The target is an AMP-binding protein from Gammaproteobacteria.

Target sequence: MRTSPEAFLARLARHTEERPTRIALEDVQHRLTFAELSGEIESRRRRLHDGGAKRVALALDNGIDWALWDLALLQEGRVSVPVPAFFSDAQRCHLVDAAGLDAWIGPGGEAHG

Starting minibinder: MIVGQRDLEDGSAVFAIEKEGDGYYLIVRDGEGVFEKRIRINKEDVDLFIEYVEVKFEQLKRLLQ

Predicted structure:
């Protein structure tokens, strides 16, 4: 059996406790230690709406920002789908219909569809 | 060099761990090549992020069934 979301998240938490100051994710704009990663994930998890969508499109250009939202959704038992941030409203509506997406997260935060 | 990769059957997303020069990267791209996100990770954390990629692949595979 492959790793479950729960098993991965437990491993990530242990890794964070053992390596809190090691750089976990880095791009040209940001550098996050594992401790900082943990805090950024929790911050986003707390902003997710109650009763929330199970299938969420992440329309984010930045990779670290995408990963933070994806991991927050993973902690809440939700699934994210990466989507180009430049999609028009028509392209977004088509994708929502075709993939059965319940919500959309962009740079301005969560929006229900 | 691709260290590990998973593709969704319908080509909607690709998750990979790649080595380029001295760096290791977590990669998220669509199968049509419209976007790509690259995030640098440490070599010592590759196995951790491979597990992440496997989890994402299984989640998305179930979503698209």
């Amino acid at each position: 059996m492959r790793t479950s979301p729960e098993a991965f998240l437990a491993r990530l938490a242990r890794h964070t406790e053992e390596r809190p100051t090691r750089i976990a994710l880095e791009d040209v704009q940001h550098r996050l230690t594992f401790a900082e990663l943990s805090g950024e994930i929790e911050s986003r998890r707390r902003r997710l709406h109650d009763g929330g969508a199970k299938r969420v499109a992440l329309a984010l250009d930045n990779g670290i920002d995408w990963a933070l939202w994806d991991l927050a959704l993973l902690q809440e038992g939700r699934v994210s789908v990466p989507v180009p941030a430049f999609f028009s409203d028509a392209q977004r509506c088509h994708l929502v219909d075709a993939a059965g997406l319940d919500a959309w997260i962009g740079p301005g935060g969560e929006a229900h569809g | 060099m691709i260290v590990g990769q998973r593709d969704l059957e319908d080509g909607s997303a690709v998750f990979a761990i790649e080595k380029e020069g001295d760096g290791y990267y977590l990669i998220v791209r669509d199968g049509e090549g419209v976007f790509e996100k690259r995030i640098r990770i440490n070599k010592e954390d590759v196995d951790l992020f491979i597990e992440y990629v496997e989890v994402k692949f299984e989640q998305l595979k179930r979503l698209l069934q």

Nothing here was measured in a lab: the structures are predictions, and every outcome is computed from them.

## Step 1: Positions 20, 58 and 59

Problem: What follows from mutating the binder's glutamate 20 to glutamine, glutamate 58 to glutamine and glutamine 59 to leucine?

Solution: Predicted binding is about the same, so the starting design stays. On the binder's helix, Leu59 rests against target Pro5, whereas Gln59 lay against target Val79. Positions 20 and 58 make no lasting contact before or after.

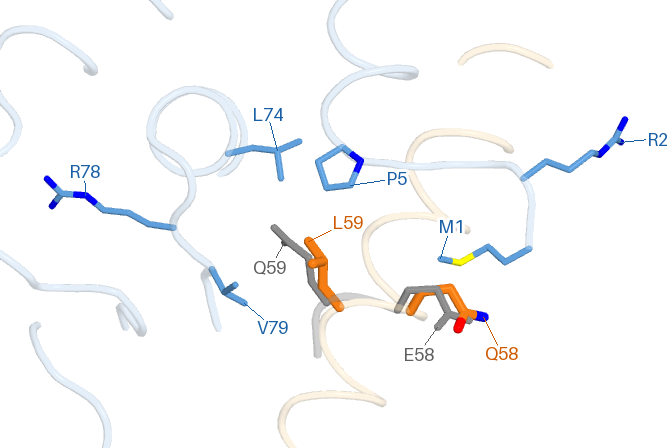
Glutamine 59 to leucine and glutamate 58 to glutamine, with old side chains gray, new ones orange and target residues, including Pro5 and Val79, blue. The close-ups each come from a single predicted structure, whose polar contacts are dashed; the text follows the consensus of the predictions, so the two can differ.

## Step 2: Positions 4 and 49

Problem: How does the binder respond to changing glycine 4 to tyrosine and phenylalanine 49 to tryptophan?

Solution: Predicted binding is stronger, making this the best design so far. From the helix, Trp49 keeps phenylalanine's contact with target Leu25 and also reaches target Leu37. Position 4 stays off the interface, so the larger ring is the likelier cause, though neither mutation is tested alone.

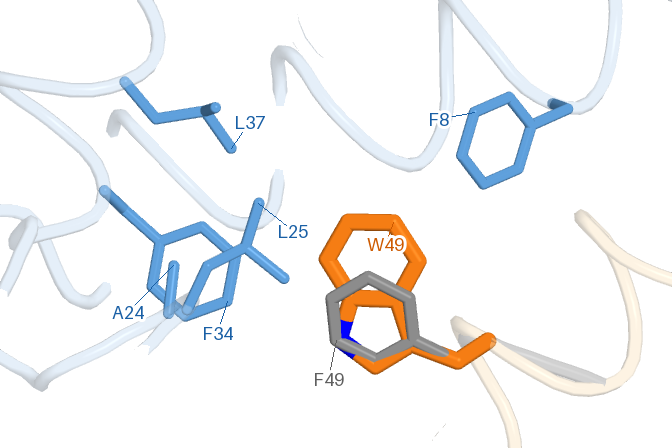
Phenylalanine 49 to tryptophan, with target Leu25 and Leu37.

## Step 3: Positions 44, 47 and 54

Problem: What comes of changing binder glutamate 44 to phenylalanine, aspartate 47 to glutamate and glutamate 54 to aspartate?

Solution: The variant performs similarly in silico and is set aside. Loop position 44 gives up a salt bridge to target Arg22, suggesting that this pairing is dispensable. On the helix, Asp54 settles against target Thr3, and position 47 still only grazes target Arg11.

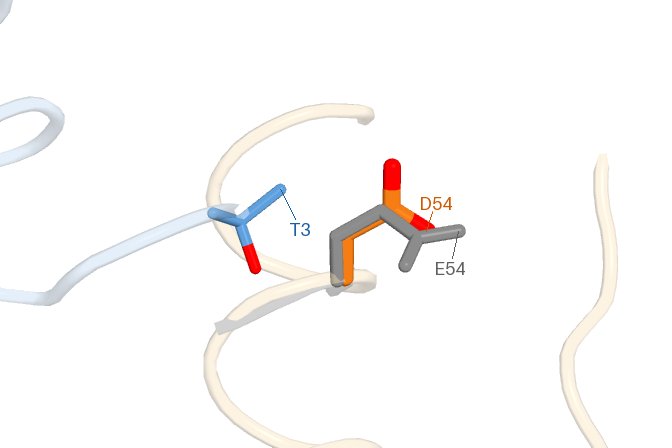
Glutamate 54 to aspartate, with target Thr3.

## Step 4: Positions 13, 39 and 47

Problem: What is the effect of mutating binder alanine 13 to leucine, isoleucine 39 to leucine and aspartate 47 to glutamate?

Solution: It is a predicted gain, and all three carry forward. In a loop, Leu13 presses on target Pro82, which alanine hardly reached. On the fourth strand, Leu39 keeps the contacts with target Leu25, Gly63 and Ile64, while Glu47 remains peripheral. A better hydrophobic fit is plausible, but the credit cannot be divided.

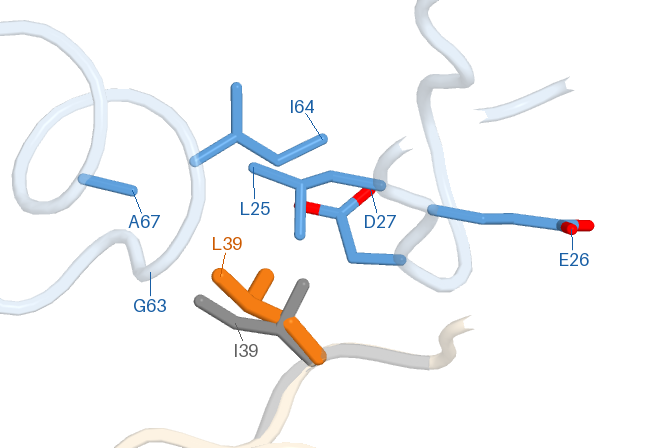
Isoleucine 39 to leucine, with target Leu25, Gly63 and Ile64.

## Step 5: Positions 6 and 40

Problem: What happens on changing binder arginine 6 to glutamine and arginine 40 to lysine?

Solution: The pair is predicted to weaken binding and is dropped. Lys40 preserves both the packing and the backbone hydrogen bond with target Glu26, and position 6 has no stable partner. The contacts do not explain the loss.

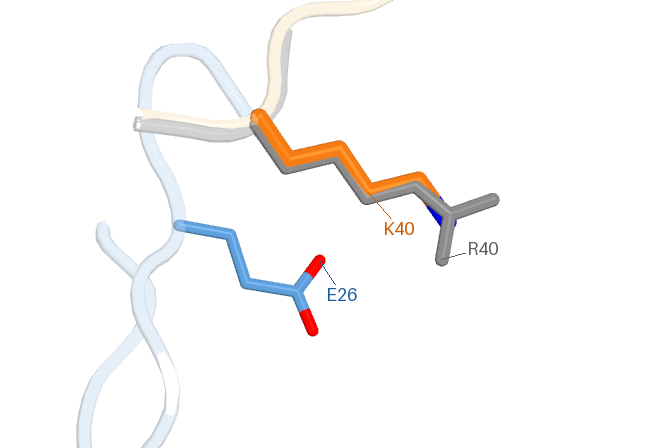
Arginine 40 to lysine, with target Glu26.

## Step 6: Positions 13 and 52

Problem: How does the binder fare after mutating leucine 13 to glutamate and tyrosine 52 to phenylalanine?

Solution: It underperforms the best design so far in silico. Phe52 still sits against target Phe8 and Leu71 but lacks the hydroxyl that bonded to target Asp70. Glu13 puts a charge against the target's nonpolar Pro82. Either could be costly, and neither is kept.

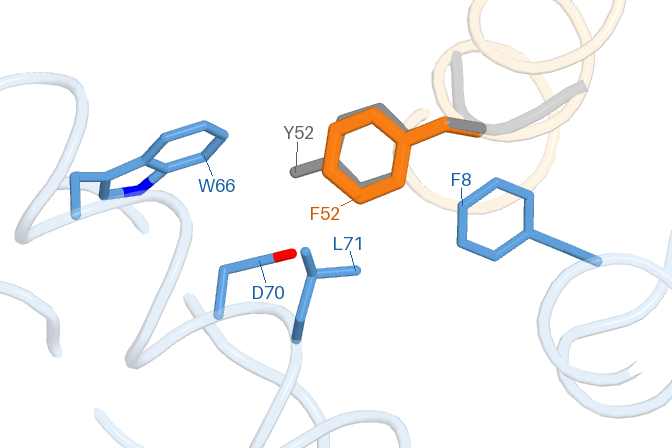
Tyrosine 52 to phenylalanine, with target Phe8, Trp66, Asp70 and Leu71.

## Step 7: Positions 6, 58 and 60

Problem: What results from changing binder arginine 6 to glutamine, glutamate 58 to arginine and leucine 60 to valine?

Solution: Predicted binding hardly shifts, and none is retained. Arg58 hydrogen-bonds to the backbone of target Thr3 but lies against target Arg2, where repulsion may cancel the benefit. Val60, like leucine, only brushes the target, and Gln6 stays clear.

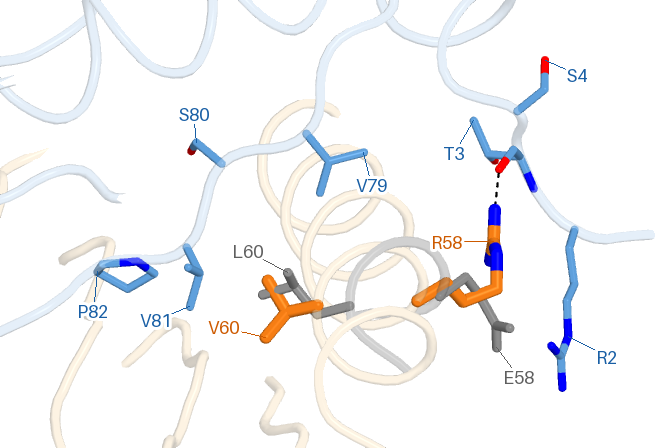
Glutamate 58 to arginine and leucine 60 to valine, with target Arg2, Thr3 and Val81.

## Step 8: Positions 51 and 60

Problem: What does mutating binder glutamate 51 to proline and leucine 60 to arginine do?

Solution: It brings a predicted loss, so both are discarded. Pro51 forfeits the salt bridge to target Arg11 and, lacking a backbone NH, may distort the helix. Nearby, binder Leu48 loses touch with target Phe8. Arg60 merely skims target Val81.

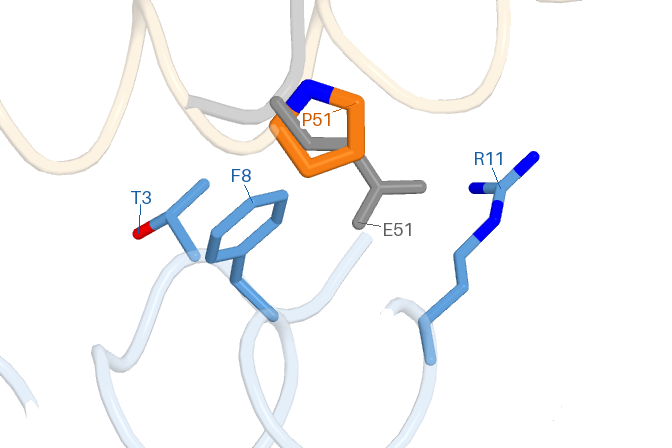
Glutamate 51 to proline, with target Phe8 and Arg11.

## Step 9: Positions 37 and 39

Problem: On the binder's fourth strand, what follows from changing lysine 37 to isoleucine and leucine 39 to lysine?

Solution: Predicted binding is weaker, and the pair is rejected. Lys39 gains a salt bridge to target Asp27 but leaves target Leu25, perhaps a poor trade at a largely nonpolar site. Ile37 still meets target Trp66 but cannot make lysine's hydrogen bond to the backbone of target Leu60.

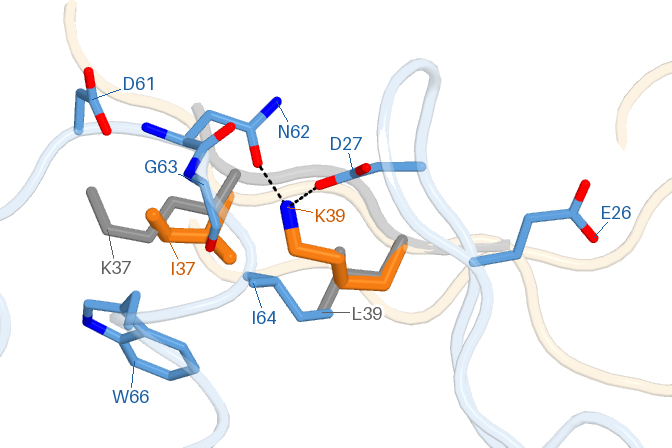
Leucine 39 to lysine and lysine 37 to isoleucine, with target Asp27, Ile64 and Trp66.

## Step 10: Positions 51 and 55

Problem: On the binder's helix, what comes of mutating glutamate 51 to tyrosine and valine 55 to tyrosine?

Solution: The variant underperforms in silico and is left behind. Tyr51 contacts target Ala7 and Phe8, but a hydrogen bond replaces the salt bridge to target Arg11. Tyr55 keeps target Pro5 and Leu74 while losing Thr3 and Ser4. The rings may suit these sites less than an acid and a compact side chain do.

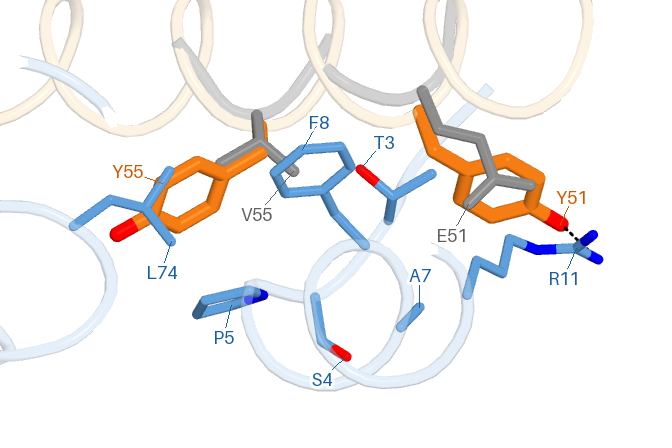
Valine 55 to tyrosine and glutamate 51 to tyrosine, with target Pro5, Phe8, Arg11 and Leu74.

## Step 11: Positions 45 and 56

Problem: How does changing binder aspartate 45 to glutamine and lysine 56 to histidine turn out?

Solution: It is predicted to weaken binding, so neither mutation stays. In its loop, Gln45 bonds to the backbone of target Ile23 but gives up the salt bridge to target Arg22 and the hydrogen bond to target His15. His56 hydrogen-bonds to target Asp70, without lysine's salt bridge there or its bonds to target Ser80. Removing these complementary charges probably explains the result.

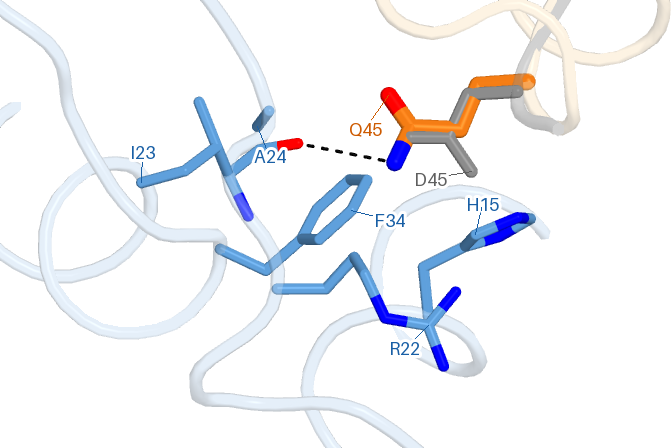
Aspartate 45 to glutamine, with target His15, Arg22 and Ile23.

## Step 12: Positions 37 and 49

Problem: What happens on mutating binder lysine 37 to phenylalanine and tryptophan 49 to leucine?

Solution: The variant roughly ties in silico, and the best design so far stands. Phe37 spreads across target Asp61, Asn62, Gly63 and Trp66, while the smaller Leu49 no longer reaches target Leu25. Added packing at one site may offset its loss at the other.

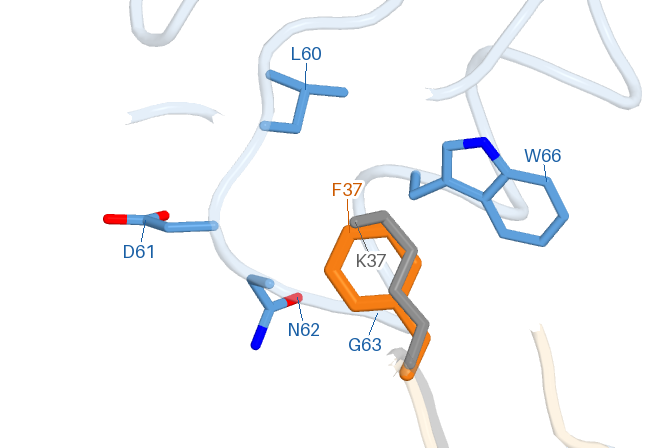
Lysine 37 to phenylalanine, with target Asp61, Asn62, Gly63 and Trp66.

## Step 13: Positions 40 and 64

Problem: What is the effect of changing binder arginine 40 to lysine and leucine 64 to aspartate?

Solution: The result is a predicted loss, and both are dropped. Lys40 again keeps its contacts with target Glu26. Near the helix's end, Asp64 abandons leucine's contact with target Ala99. That missing nonpolar contact may matter, though the two mutations are not separated.

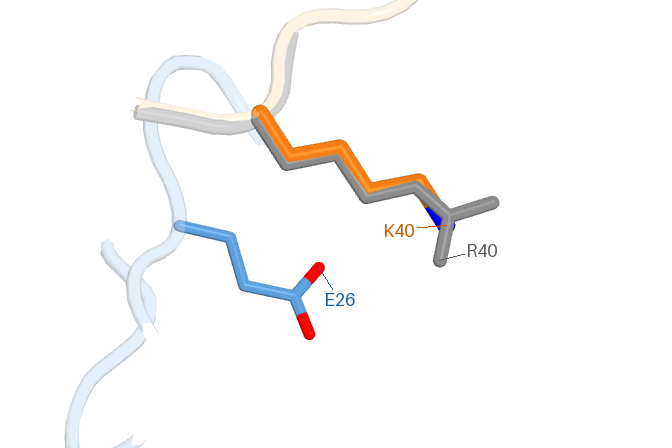
Arginine 40 to lysine, beside target Glu26.

## Step 14: Positions 28 and 48

Problem: How does the binder respond to mutating valine 28 to isoleucine and leucine 48 to aspartate?

Solution: Predicted binding is weaker, and the variant is discarded. Leu48 nestled among target Phe8, Arg11, Leu12, His15 and Phe34. Asp48 pairs with Arg11 and His15 but loses the hydrophobic partners, for which polar bonds probably cannot compensate. On the third strand, Ile28 also loses target Pro82.

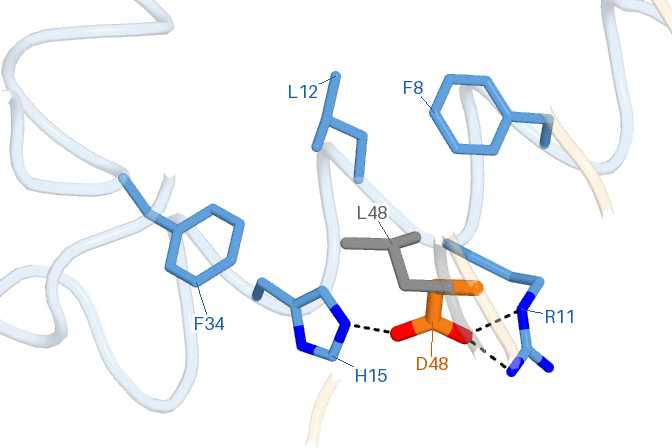
Leucine 48 to aspartate, with target Phe8, Arg11, Leu12, His15 and Phe34.

## Step 15: Positions 13, 39 and 59

Problem: What results from changing binder leucine 13 to phenylalanine, leucine 39 to phenylalanine and glutamine 59 to lysine?

Solution: This combination underperforms in silico and is not adopted. Phe13 stays on target Pro82, Phe39 adds target Trp66 and Ala67, and Lys59 adds target Leu74. However, binder Arg40 loses its packing against target Glu26, and binder Lys56 its bond to the backbone of target Ser80. Extra bulk may be unsettling neighbouring interactions.

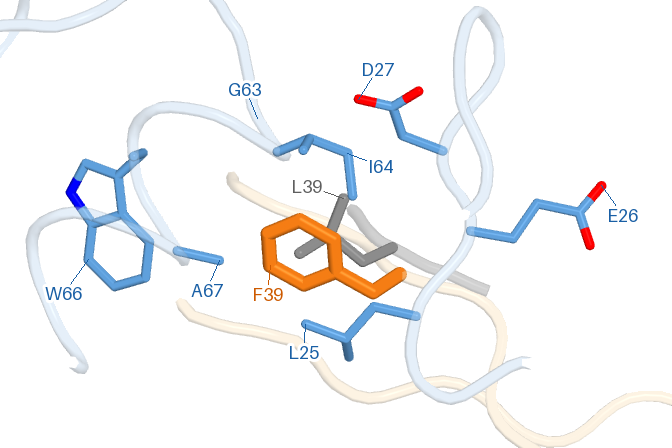
Leucine 39 to phenylalanine, with target Leu25, Ile64, Trp66 and Ala67.

## Step 16: Positions 2, 36 and 37

Problem: What follows from mutating binder isoleucine 2 to valine, glutamate 36 to isoleucine and lysine 37 to leucine?

Solution: The trio is predicted to strengthen binding and gives the new best design so far. Glu36 had no lasting partner, whereas Ile36 lies against target Trp66, Pro82 and Pro84. Leu37 retains target Trp66, binder Arg38 gains a backbone hydrogen bond with target Asn62, and Val2 is off the interface. Covering the nonpolar patch is a likely benefit, although Ile36 is never tested alone.

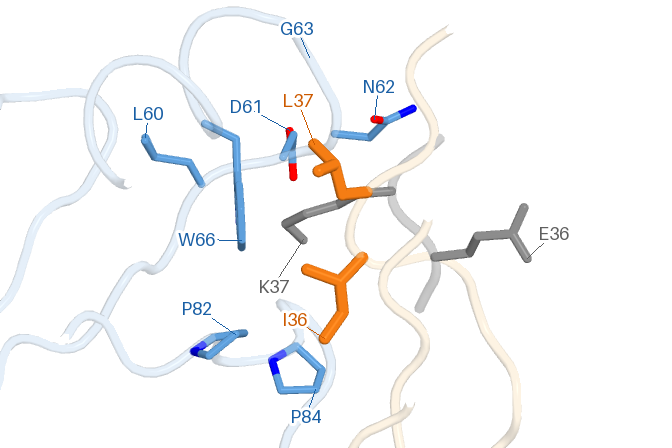
Lysine 37 to leucine and glutamate 36 to isoleucine, with target Trp66, Pro82 and Pro84.

## Step 17: Positions 34, 38 and 40

Problem: What comes of changing binder valine 34 to asparagine, arginine 38 to histidine and arginine 40 to lysine?

Solution: Predicted binding is essentially unchanged, and none carries forward. His38 and Lys40 maintain the backbone hydrogen bonds with target Asn62 and Glu26, respectively, while position 34 has no stable contact. Lys40 therefore seems tolerable in this setting, despite appearing in two earlier predicted losses.

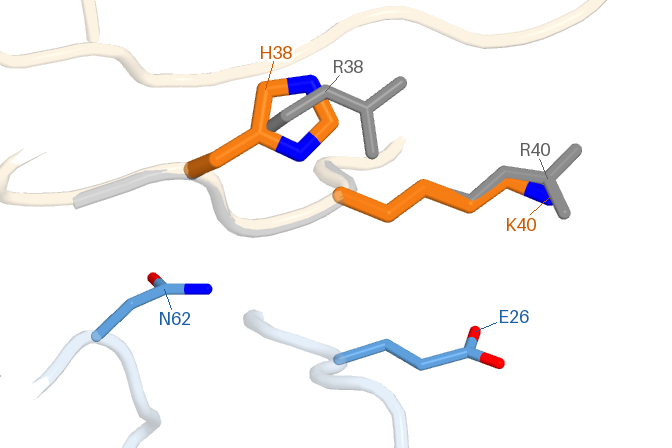
Arginine 40 to lysine and arginine 38 to histidine, with target Glu26 and Asn62.

## Step 18: Positions 32, 39 and 59

Problem: How does the binder fare after mutating glutamate 32 to glycine, leucine 39 to histidine and glutamine 59 to arginine?

Solution: Predicted binding is far weaker, and all three are rejected. His39 hydrogen-bonds to target Asp27 but sets a polar ring against target Leu25 and Ile64, a possible mismatch. Binder Arg38 loses its bond with target Asn62, and Arg59 moves from target Val79 to Pro5. Gly32 makes no contact, though it could loosen its loop.

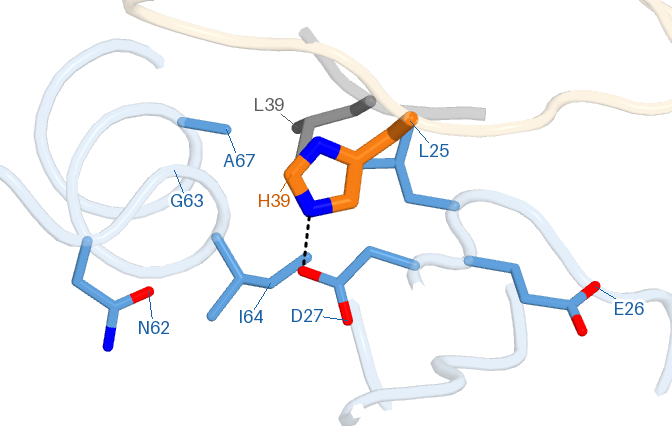
Leucine 39 to histidine, with target Leu25, Asp27 and Ile64.

## Step 19: Positions 37, 42 and 45

Problem: What happens on changing binder leucine 37 to phenylalanine, asparagine 42 to aspartate and aspartate 45 to valine?

Solution: There is a large predicted loss, so the best design so far stays. Val45 keeps target Phe34 but loses the polar links to target His15 and Arg22. Asp42 takes over the Arg22 salt bridge while giving up a bond to the backbone of target Ile23. Phe37 still meets target Trp66 and appeared in the tie at step 12, so suspicion falls mainly on the two loop mutations.

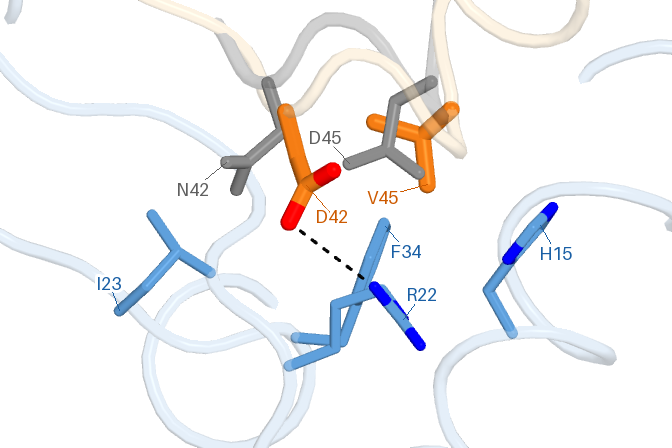
Aspartate 45 to valine and asparagine 42 to aspartate, with target His15, Arg22, Ile23 and Phe34.

## What the predictions favor

The overall best design comes from step 16 and also carries the mutations of steps 2 and 4. It far outperforms the starting design in silico.

Final sequence: MVVYQRDLEDGSLVFAIEKEGDGYYLIVRDGEGVFILRLRINKEDVELWIEYVEVKFEQLKRLLQ

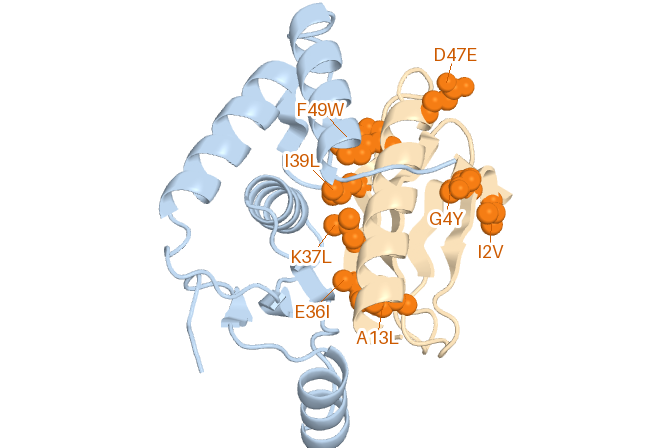
The whole final complex, with the target pale blue, the binder pale orange and side chains that differ from the start as orange spheres.

Because mutations came in groups, preferences at single positions are inferences. Around the binder's strands, the predictions favor aliphatic side chains: Leu13, Ile36 and Leu37 over the target's Trp66, Pro82 and Pro84 patch, and Leu39 against target Leu25, Gly63 and Ile64. Binder positions 38 and 40 add backbone hydrogen bonds.

Along the binder's helix, they favor Leu48 in the hydrophobic site around target Phe8 and Phe34, a large aromatic at 49 against target Leu25, and compact Val55 by target Pro5. The favored polar anchors are binder Asp45 with target His15 and Arg22, binder Glu51 with target Arg11, and binder Tyr52 and Lys56 with target Asp70.

The predictions disfavor variants that remove those anchors, put acids at binder positions 13, 48 or 64, introduce proline into the helix, or replace Leu39 with a charged, polar or bulkier residue. In these models, a new salt bridge does not rescue a design that gives up established packing or hydrogen bonds.